# Shaping a Nanobody Against Anthranilate Phosphoribosyltransferase

Target, anthranilate phosphoribosyltransferase: MLTAIVLIDTAPDVIPEVAETVAGLAGVSEVYSVTGRADLVAIVRVRDHDKLADVIADGISKVPGVVRTETLLAFRAYSQVDLEQAFEIGLED

Starting nanobody, numbered sequentially along the chain: QVQLVETGGGLVQPGGSLRLSCTASGFTLSFGNSYWVRQAPGKGLEWLSGINDDGSLKSYARSVKGRFTISRDNAKNTLYLQMNSLQPDDTAVYFCVKLGFDYRRLSSYDYWGQGTQVTVSS

Here is the predicted structure of the unmutated complex.
Amino acid sequence: MLTAIVLIDTAPDVIPEVAETVAGLAGVSEVYSVTGRADLVAIVRVRDHDKLADVIADGISKVPGVVRTETLLAFRAYSQVDLEQAFEIGLED
Amino acid sequence: QVQLVETGGGLVQPGGSLRLSCTASGFTLSFGNSYWVRQAPGKGLEWLSGINDDGSLKSYARSVKGRFTISRDNAKNTLYLQMNSLQPDDTAVYFCVKLGFDYRRLSSYDYWGQGTQVTVSS
């Protein structure tokens, strides 16, 4: 499972419309409207590298109203939810 | 190598119309989203309108909605902005911008034209 954090700048006045469209794309787990450097943050979770490019390049970056994207590839997750899920997955093996 | 060239600017009276063109070279018709921005004297950049790769979806800033129309002709590699009901506060340098994508970084890049001056004055 690969995770990417995609920072999205939108055109003015279309943040909710872009957010809804991006959230509907396959491979996008979550979309947040944020403050600061970007307008939206999308969490992309896919099984392989080819899918990652499909979601970001052919999906998110082509959504009308998307002005700029910047992607951060996640190498490791640090959360209580992820630790609990990883432990349960290991028990099921 | 990507190059964008704007034309169609000039002097127009209030209430008049202009059509801006932006011709692209060095890339194919499927180059993603494109948009127009402007910069008025002493002001920052203002995003005006955007269009997706096949022209099926368009968006407009509130300040120009109903007066400006974005379109594209992919066979001519050209982006258009039809501007109607122009007023003095539309005076600015108008830029076309093409959103490119870097597959190595999985991130977008902007390609900018040189700009064309639009002056609305009685």
């Amino acid at each position: 499972m690969l995770t990417a954090i995609v920072l999205i700048d939108t055109a003015p006045d279309v943040i909710p419309e872009v957010a809804e469209t991006v959230a509907g794309l396959a491979g996008v787990s979550e979309v947040y409207s944020v403050t600061g450097r970007a307008d939206l943050v999308a969490i992309v979770r896919v099984r392989d590298h080819d899918k990652l490019a499909d979601v970001i390049a052919d999906g998110i970056s082509k959504v009308p109203g998307v002005v700029r994207t910047e992607t951060l590839l996640a190498f490791r997750a640090y959360s209580q939810v992820d630790l609990e899920q990883a432990f349960e997955i290991g028990l099921e093996d | 190598q990507v190059q964008l060239v704007e034309t169609g600017g000039g002097l127009v009276q209030p209430g008049g119309s202009l059509r801006l063109s932006c011709t692209a070279s060095g890339f194919t018709l499927s180059f993603g989203n494109s948009y127009w921005v402007r910069q008025a004297p002493g002001k920052g950049l203002e995003w005006l309108s955007g269009i997706n790769d096949d022209g099926s979806l368009k968006s407009y800033a509130r300040s120009v909605k109903g007066r400006f129309t974005i379109s594209r002709d992919n066979a001519k590699n050209t982006l258009y902005l039809q501007m109607n009901s122009l007023q003095p506060d539309d005076t600015a340098v108008y830029f076309c911008v093409k959103l490119g994508f870097d597959y190595r970084r999985l991130s977008s890049y902007d390609y900018w034209g040189q700009g064309t001056q639009v002056t609305v004055s009685s």

All structures and outcomes here are computed predictions of the interface, untested by experiment.

## The target's strand and the loop before it

Problem: The binder's Ser108, in CDR3, rests against target Arg68 and hydrogen-bonds to Thr69 through both backbone and side chain. What does S108K do?

Solution: The variant is far inferior by the score, so the start remains the parent sequence. No reliable binding arrangement is predicted. A long, charged lysine probably cannot fit where the backbones pair so closely.

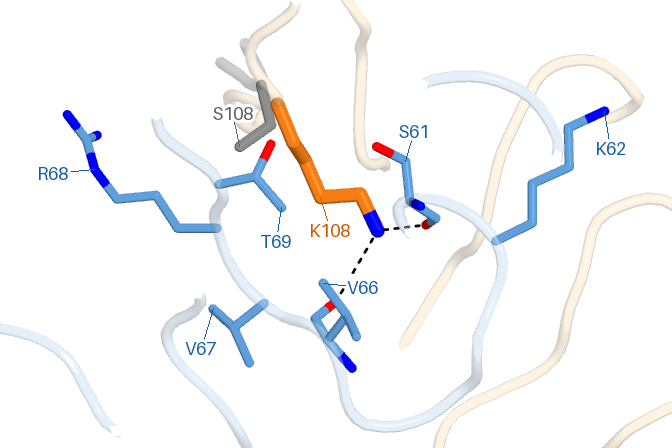
S108K near target Val67, Arg68 and Thr69, with the old side chain gray, the new one orange and target residues blue. Throughout, dashed lines are the polar contacts of just the one model drawn; only those that persist from model to model count as bonds in the text.

Problem: In CDR1, Asn33 touches target Lys62 and hydrogen-bonds to the backbone of Ser61, Val63 and Val66. How does N33V compare?

Solution: By the score it is far superior, and it becomes the parent sequence. Val33 gives up those bonds and lies against target Lys62 and Pro64. Elsewhere, binder Trp47 gains target Val14 and Gly65, and CDR3's helix contacts shift. A compact nonpolar residue may settle here more easily than an amide that must shed water.

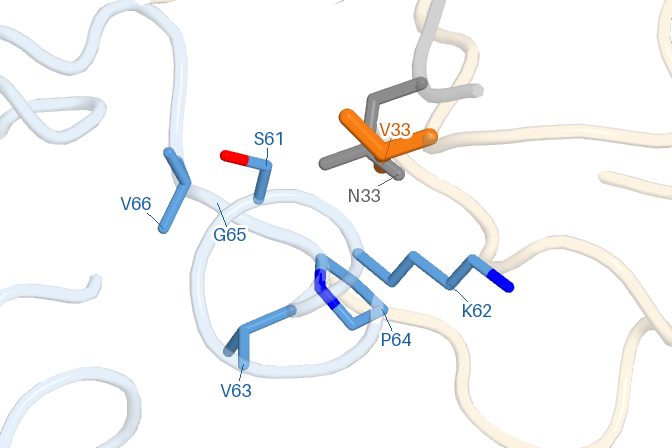
N33V beside the target stretch from Ser61 to Val66.

Problem: Binder Ser108 still hydrogen-bonds to target Thr69. What happens when S108T adds a methyl group?

Solution: Threonine is superior by the score and is carried forward. It keeps the backbone pairing and the side-chain bond to Thr69's backbone, though another bond to that residue goes. Binder Phe101 also regains target Ser61. Threonine's preference for extended backbones may steady the pairing.

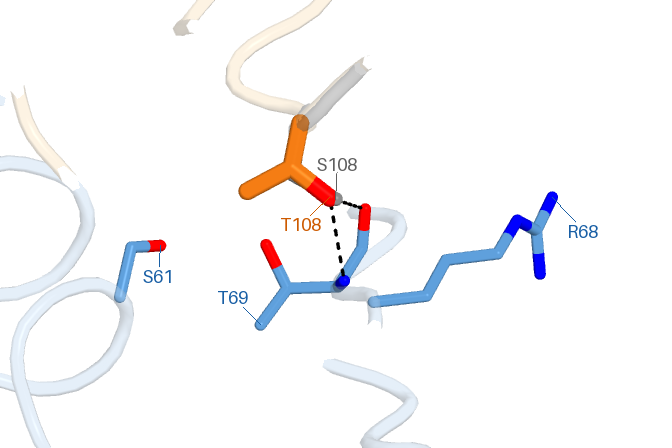
S108T with target Ser61, Arg68 and Thr69.

Problem: The binder's Tyr35 leans on Val67 in the target strand. What follows from Y35R?

Solution: This round is inferior by the score, and tyrosine stays. Arg35 only grazes Val67, while binder Leu99 loses target Val66 and Val67. A flexible, charged side chain seems a poor substitute for a ring on this hydrophobic patch.

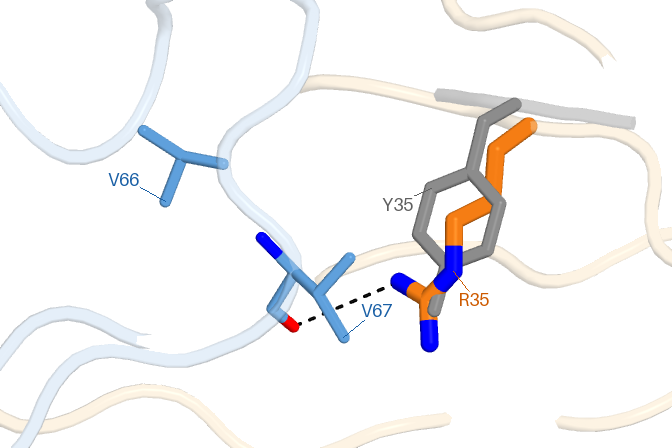
Y35R next to target Val66 and Val67.

Problem: In CDR1, Phe31 touches target Lys62, Val33 spans Lys62 to Pro64, and Tyr35 meets Val67. How do F31D, V33A and Y35F fare together?

Solution: The combination is superior by the score, and all three enter the parent sequence. Asp31 hardly reaches Lys62, Ala33 retains only Lys62, and Phe35 stays on Val67. The tyrosine hydroxyl appears dispensable, but the contacts do not explain the gain, and no single replacement can take the credit.

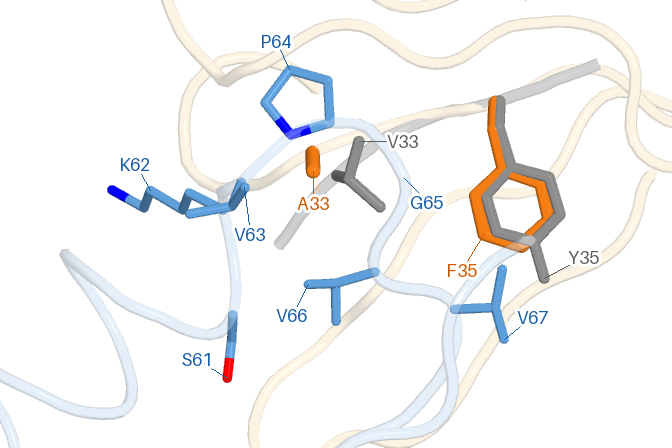
V33A and Y35F along target residues Ser61 to Val67.

## The helix face and its neighbors

Problem: Phe101 of CDR3 covers Ile56, Ala57 and Ser61 on the target helix. What is the effect of F101L?

Solution: Leucine proves inferior by the score and is dropped. It reaches only Ala57, and binder Tyr103 loses target Ala53. Binder Leu99 and Leu106 pick up target Val66 and Ile56 respectively, but apparently cannot make up for the broad ring.

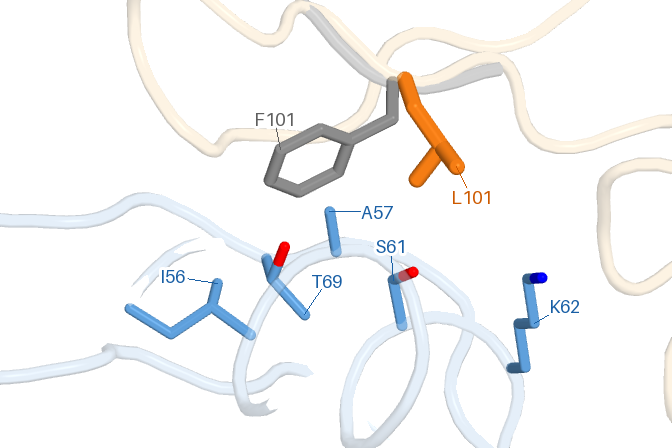
F101L facing target Ile56, Ala57 and Ser61.

Problem: Binder Ile51 grazes target Pro64, Asp53 forms a salt bridge with target Lys62, and Leu99 sits on target Val67. Where do I51T, D53E and L99Q leave the design?

Solution: They leave it far inferior by the score, and none is kept. Glu53 preserves the salt bridge, and Thr51 remains marginal. Gln99 hydrogen-bonds to the backbone of target Val66 and Val67, while binder Phe35 loses Val67. Reduced hydrophobic cover is a plausible cause, although the replacements are not separated.

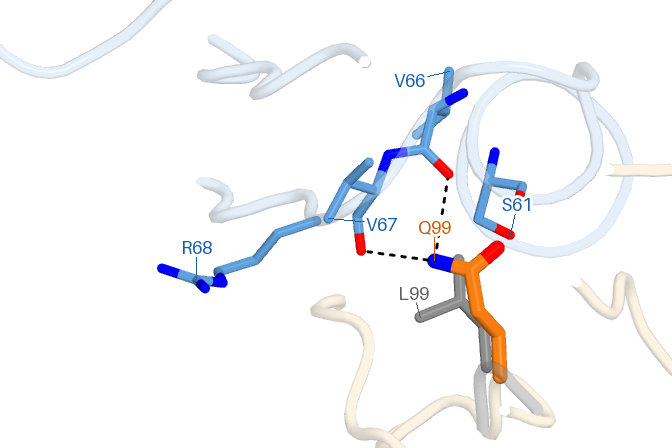
L99Q near target Val66, Val67 and Arg68.

Problem: Lys58 in CDR2 makes only glancing contact with target Pro64. Does K58Q change anything?

Solution: The two are about level by the score, so the parent sequence stands. Gln58 is just as peripheral, which suggests that this charge matters little to the interface.

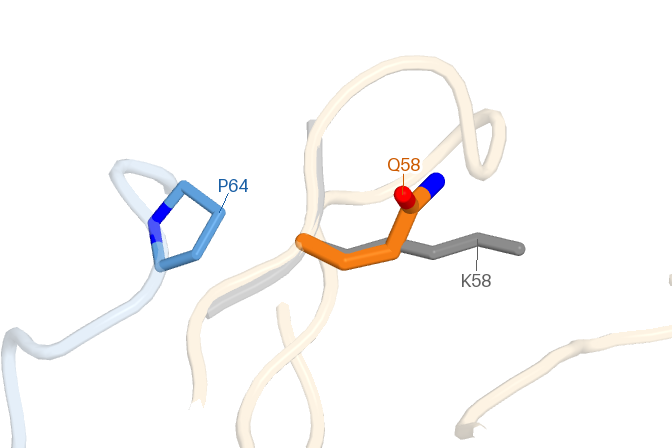
K58Q beside target Pro64.

Problem: In CDR3, Phe101 lies across the target helix, Arg105 brushes target Thr71, and Ser107 hydrogen-bonds to Thr71's backbone. What comes of F101V, R105K and S107N?

Solution: The trio is inferior by the score and is set aside. Lys105 stays at the margin, and Asn107 keeps the bond while adding contact with target Glu70. Val101 touches only target Ala57, as leucine did, making lost helix coverage the likeliest explanation.

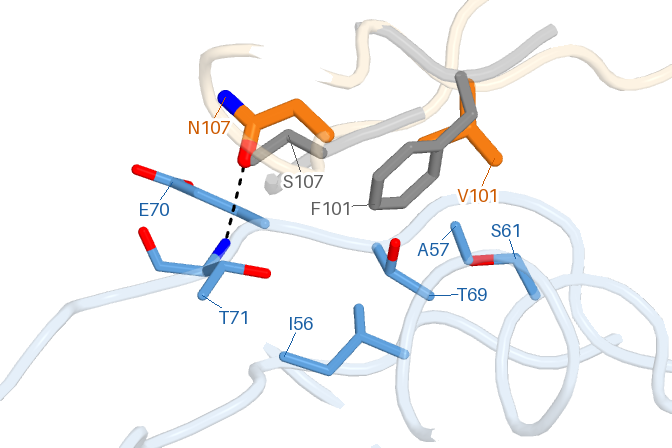
F101V and S107N with target Ile56, Ala57, Ser61, Glu70 and Thr71.

## Around the target's Pro64

Problem: Binder Asn52 and Ser59 both touch target Pro64, while Phe35 meets target Val67. How does the design respond to F35I, N52I and S59I?

Solution: By the score the result is far inferior, and the parent sequence is unchanged. The prediction yields no dependable complex, so there are no new contacts to read. Branched isoleucines might crowd the target loop, and removing the ring could add to the cost.

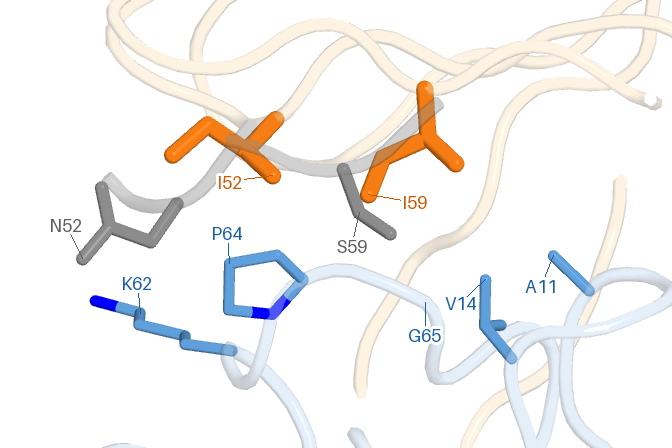
S59I and N52I near target Ala11, Val14, Pro64 and Gly65.

Problem: The binder's Phe35, Ser59 and Phe101 contact the target's Val67, Pro64 and helix, respectively. What about F35N, S59G and F101L?

Solution: This set is far inferior by the score and is discarded. Again the binder cannot be placed with confidence. F101L carries a cost alone, and trimming other contact points probably compounds it.

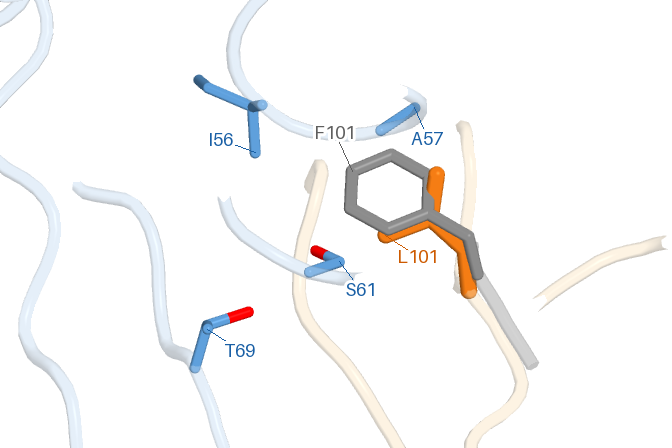
F101L with target Ile56, Ala57, Ser61 and Thr69.

Problem: Binder Ile51 scarcely reaches target Pro64. What does a larger side chain, I51W, bring?

Solution: Tryptophan is far inferior by the score, so isoleucine remains. Trp51 finds no stable contact with the target. Binder Ala33 loses target Lys62, Trp47 loses target Val14, and the binder's Arg62 loses its backbone hydrogen bond to target Asp13. Such scattered losses suggest that the bulky ring distorts the nanobody's own structure.

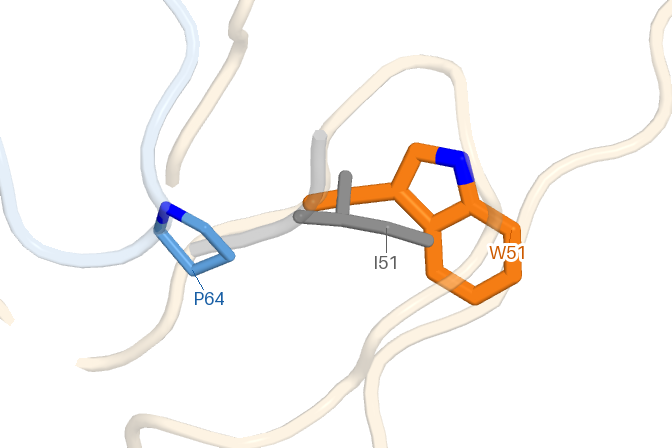
I51W near target Pro64.

## From the target's Val67 across to the helix

Problem: Binder Phe35 touches target Val67, Tyr103 lies on target Ala53 and Ala57, and Thr108 pairs with target Thr69. How do F35R, Y103M and T108S compare?

Solution: Together they are inferior by the score and go no further. Arg35 contacts Val67, but binder Leu99 shifts from Val67 to target Ser61. Met103 holds only Ala57, and Ser108 hydrogen-bonds to Thr69 without nestling against it. Earlier rounds disfavor both Arg35 and Ser108, so the cost may be shared.

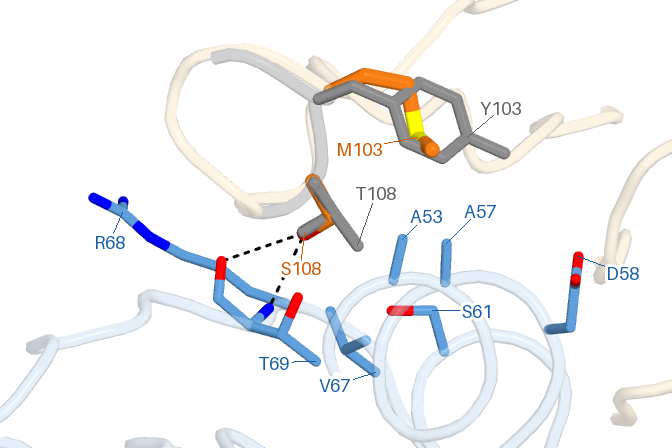
T108S and Y103M with target Ala53, Ala57 and Thr69.

Problem: With binder Phe35 resting on target Val67, what does F35N do alone?

Solution: Asparagine is inferior by the score, and phenylalanine is retained. Asn35 leaves Val67 and merely brushes target Val66. It is probably too short and polar to cover the patch.

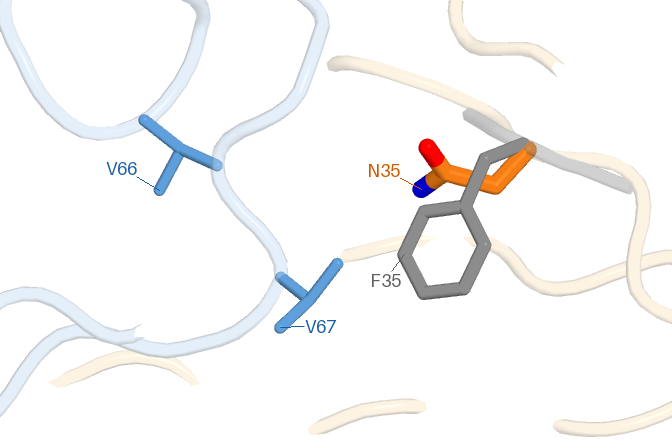
F35N beside target Val66 and Val67.

Problem: Binder Gly32 lies just within reach of target Lys62, and binder Phe35 and Leu99 share target Val67. What results from G32F, F35Y and L99R?

Solution: The variant is far inferior by the score and is not adopted. Phe32 gains target Ala57 and Lys62, but Tyr35 hardly meets Val67, and Arg99 trades nonpolar contact for hydrogen bonds to the backbone of target Val66 and Val67. The echo of Gln99 suggests that position 99 prefers a hydrophobic residue, though neither round isolates it.

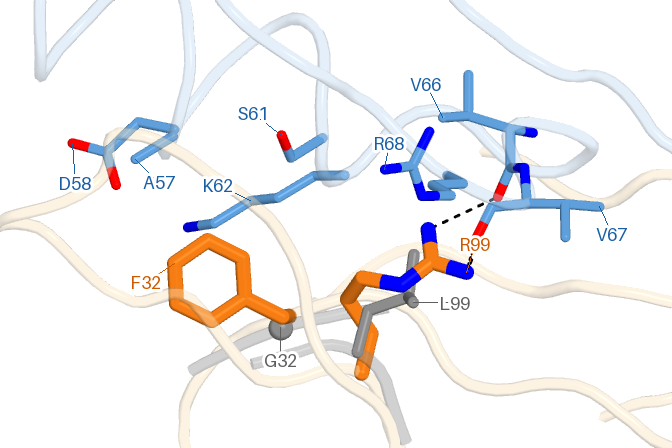
L99R and G32F near target Ala57, Lys62, Val66 and Val67.

Problem: Binder Tyr103 lies over target Ala53 and Ala57. What happens when Y103F removes its hydroxyl?

Solution: The design is essentially unchanged by the score, and the parent sequence keeps tyrosine. Phe103 touches the same alanines, so the ring presumably does the work.

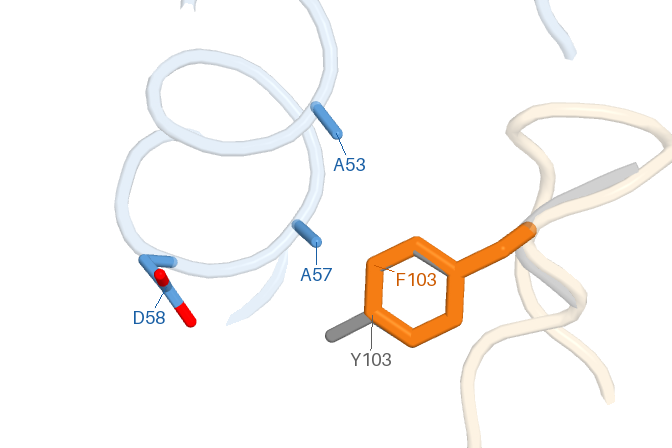
Y103F facing target Ala53, Ala57 and Asp58.

## The whole interface

The best design comes from the fifth round and differs from the start by F31D, N33A, Y35F and S108T. It is far superior to the start by the score, and its interface is predicted with confidence.

Its sequence: QVQLVETGGGLVQPGGSLRLSCTASGFTLSDGASFWVRQAPGKGLEWLSGINDDGSLKSYARSVKGRFTISRDNAKNTLYLQMNSLQPDDTAVYFCVKLGFDYRRLSTYDYWGQGTQVTVSS

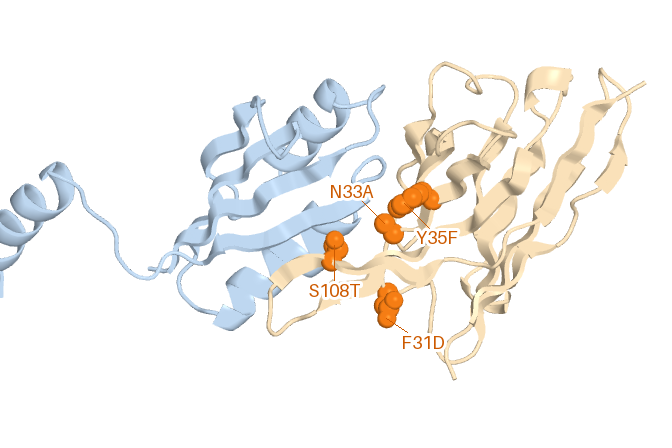
The final complex, with the target pale blue, the binder pale orange and side chains that differ from the start as orange spheres.

Along the target strand, the predictions favor close pairing with CDR3. Binder Leu106 and Ser107 hydrogen-bond to target Thr71, and position 108 meets target Thr69, preferably as threonine. Target Val67 is best served by nonpolar cover, from a ring at binder position 35 and probably leucine at 99. On the helix, the predictions favor phenylalanine at binder position 101 and either tyrosine or phenylalanine at 103.

Near target Lys62, they favor a small nonpolar residue at binder position 33. The best design also keeps Asp53's salt bridge to that lysine, Asn52, Leu57 and Ser59 around target Pro64, and framework Trp47 against target Ala11, Val14 and Gly65, although none of these is varied alone.

The predictions argue against lysine at binder position 108, tryptophan at 51, arginine or asparagine at 35, and smaller aliphatic residues at 101. They also caution against giving up hydrophobic contact on target Val67 in exchange for extra hydrogen bonds.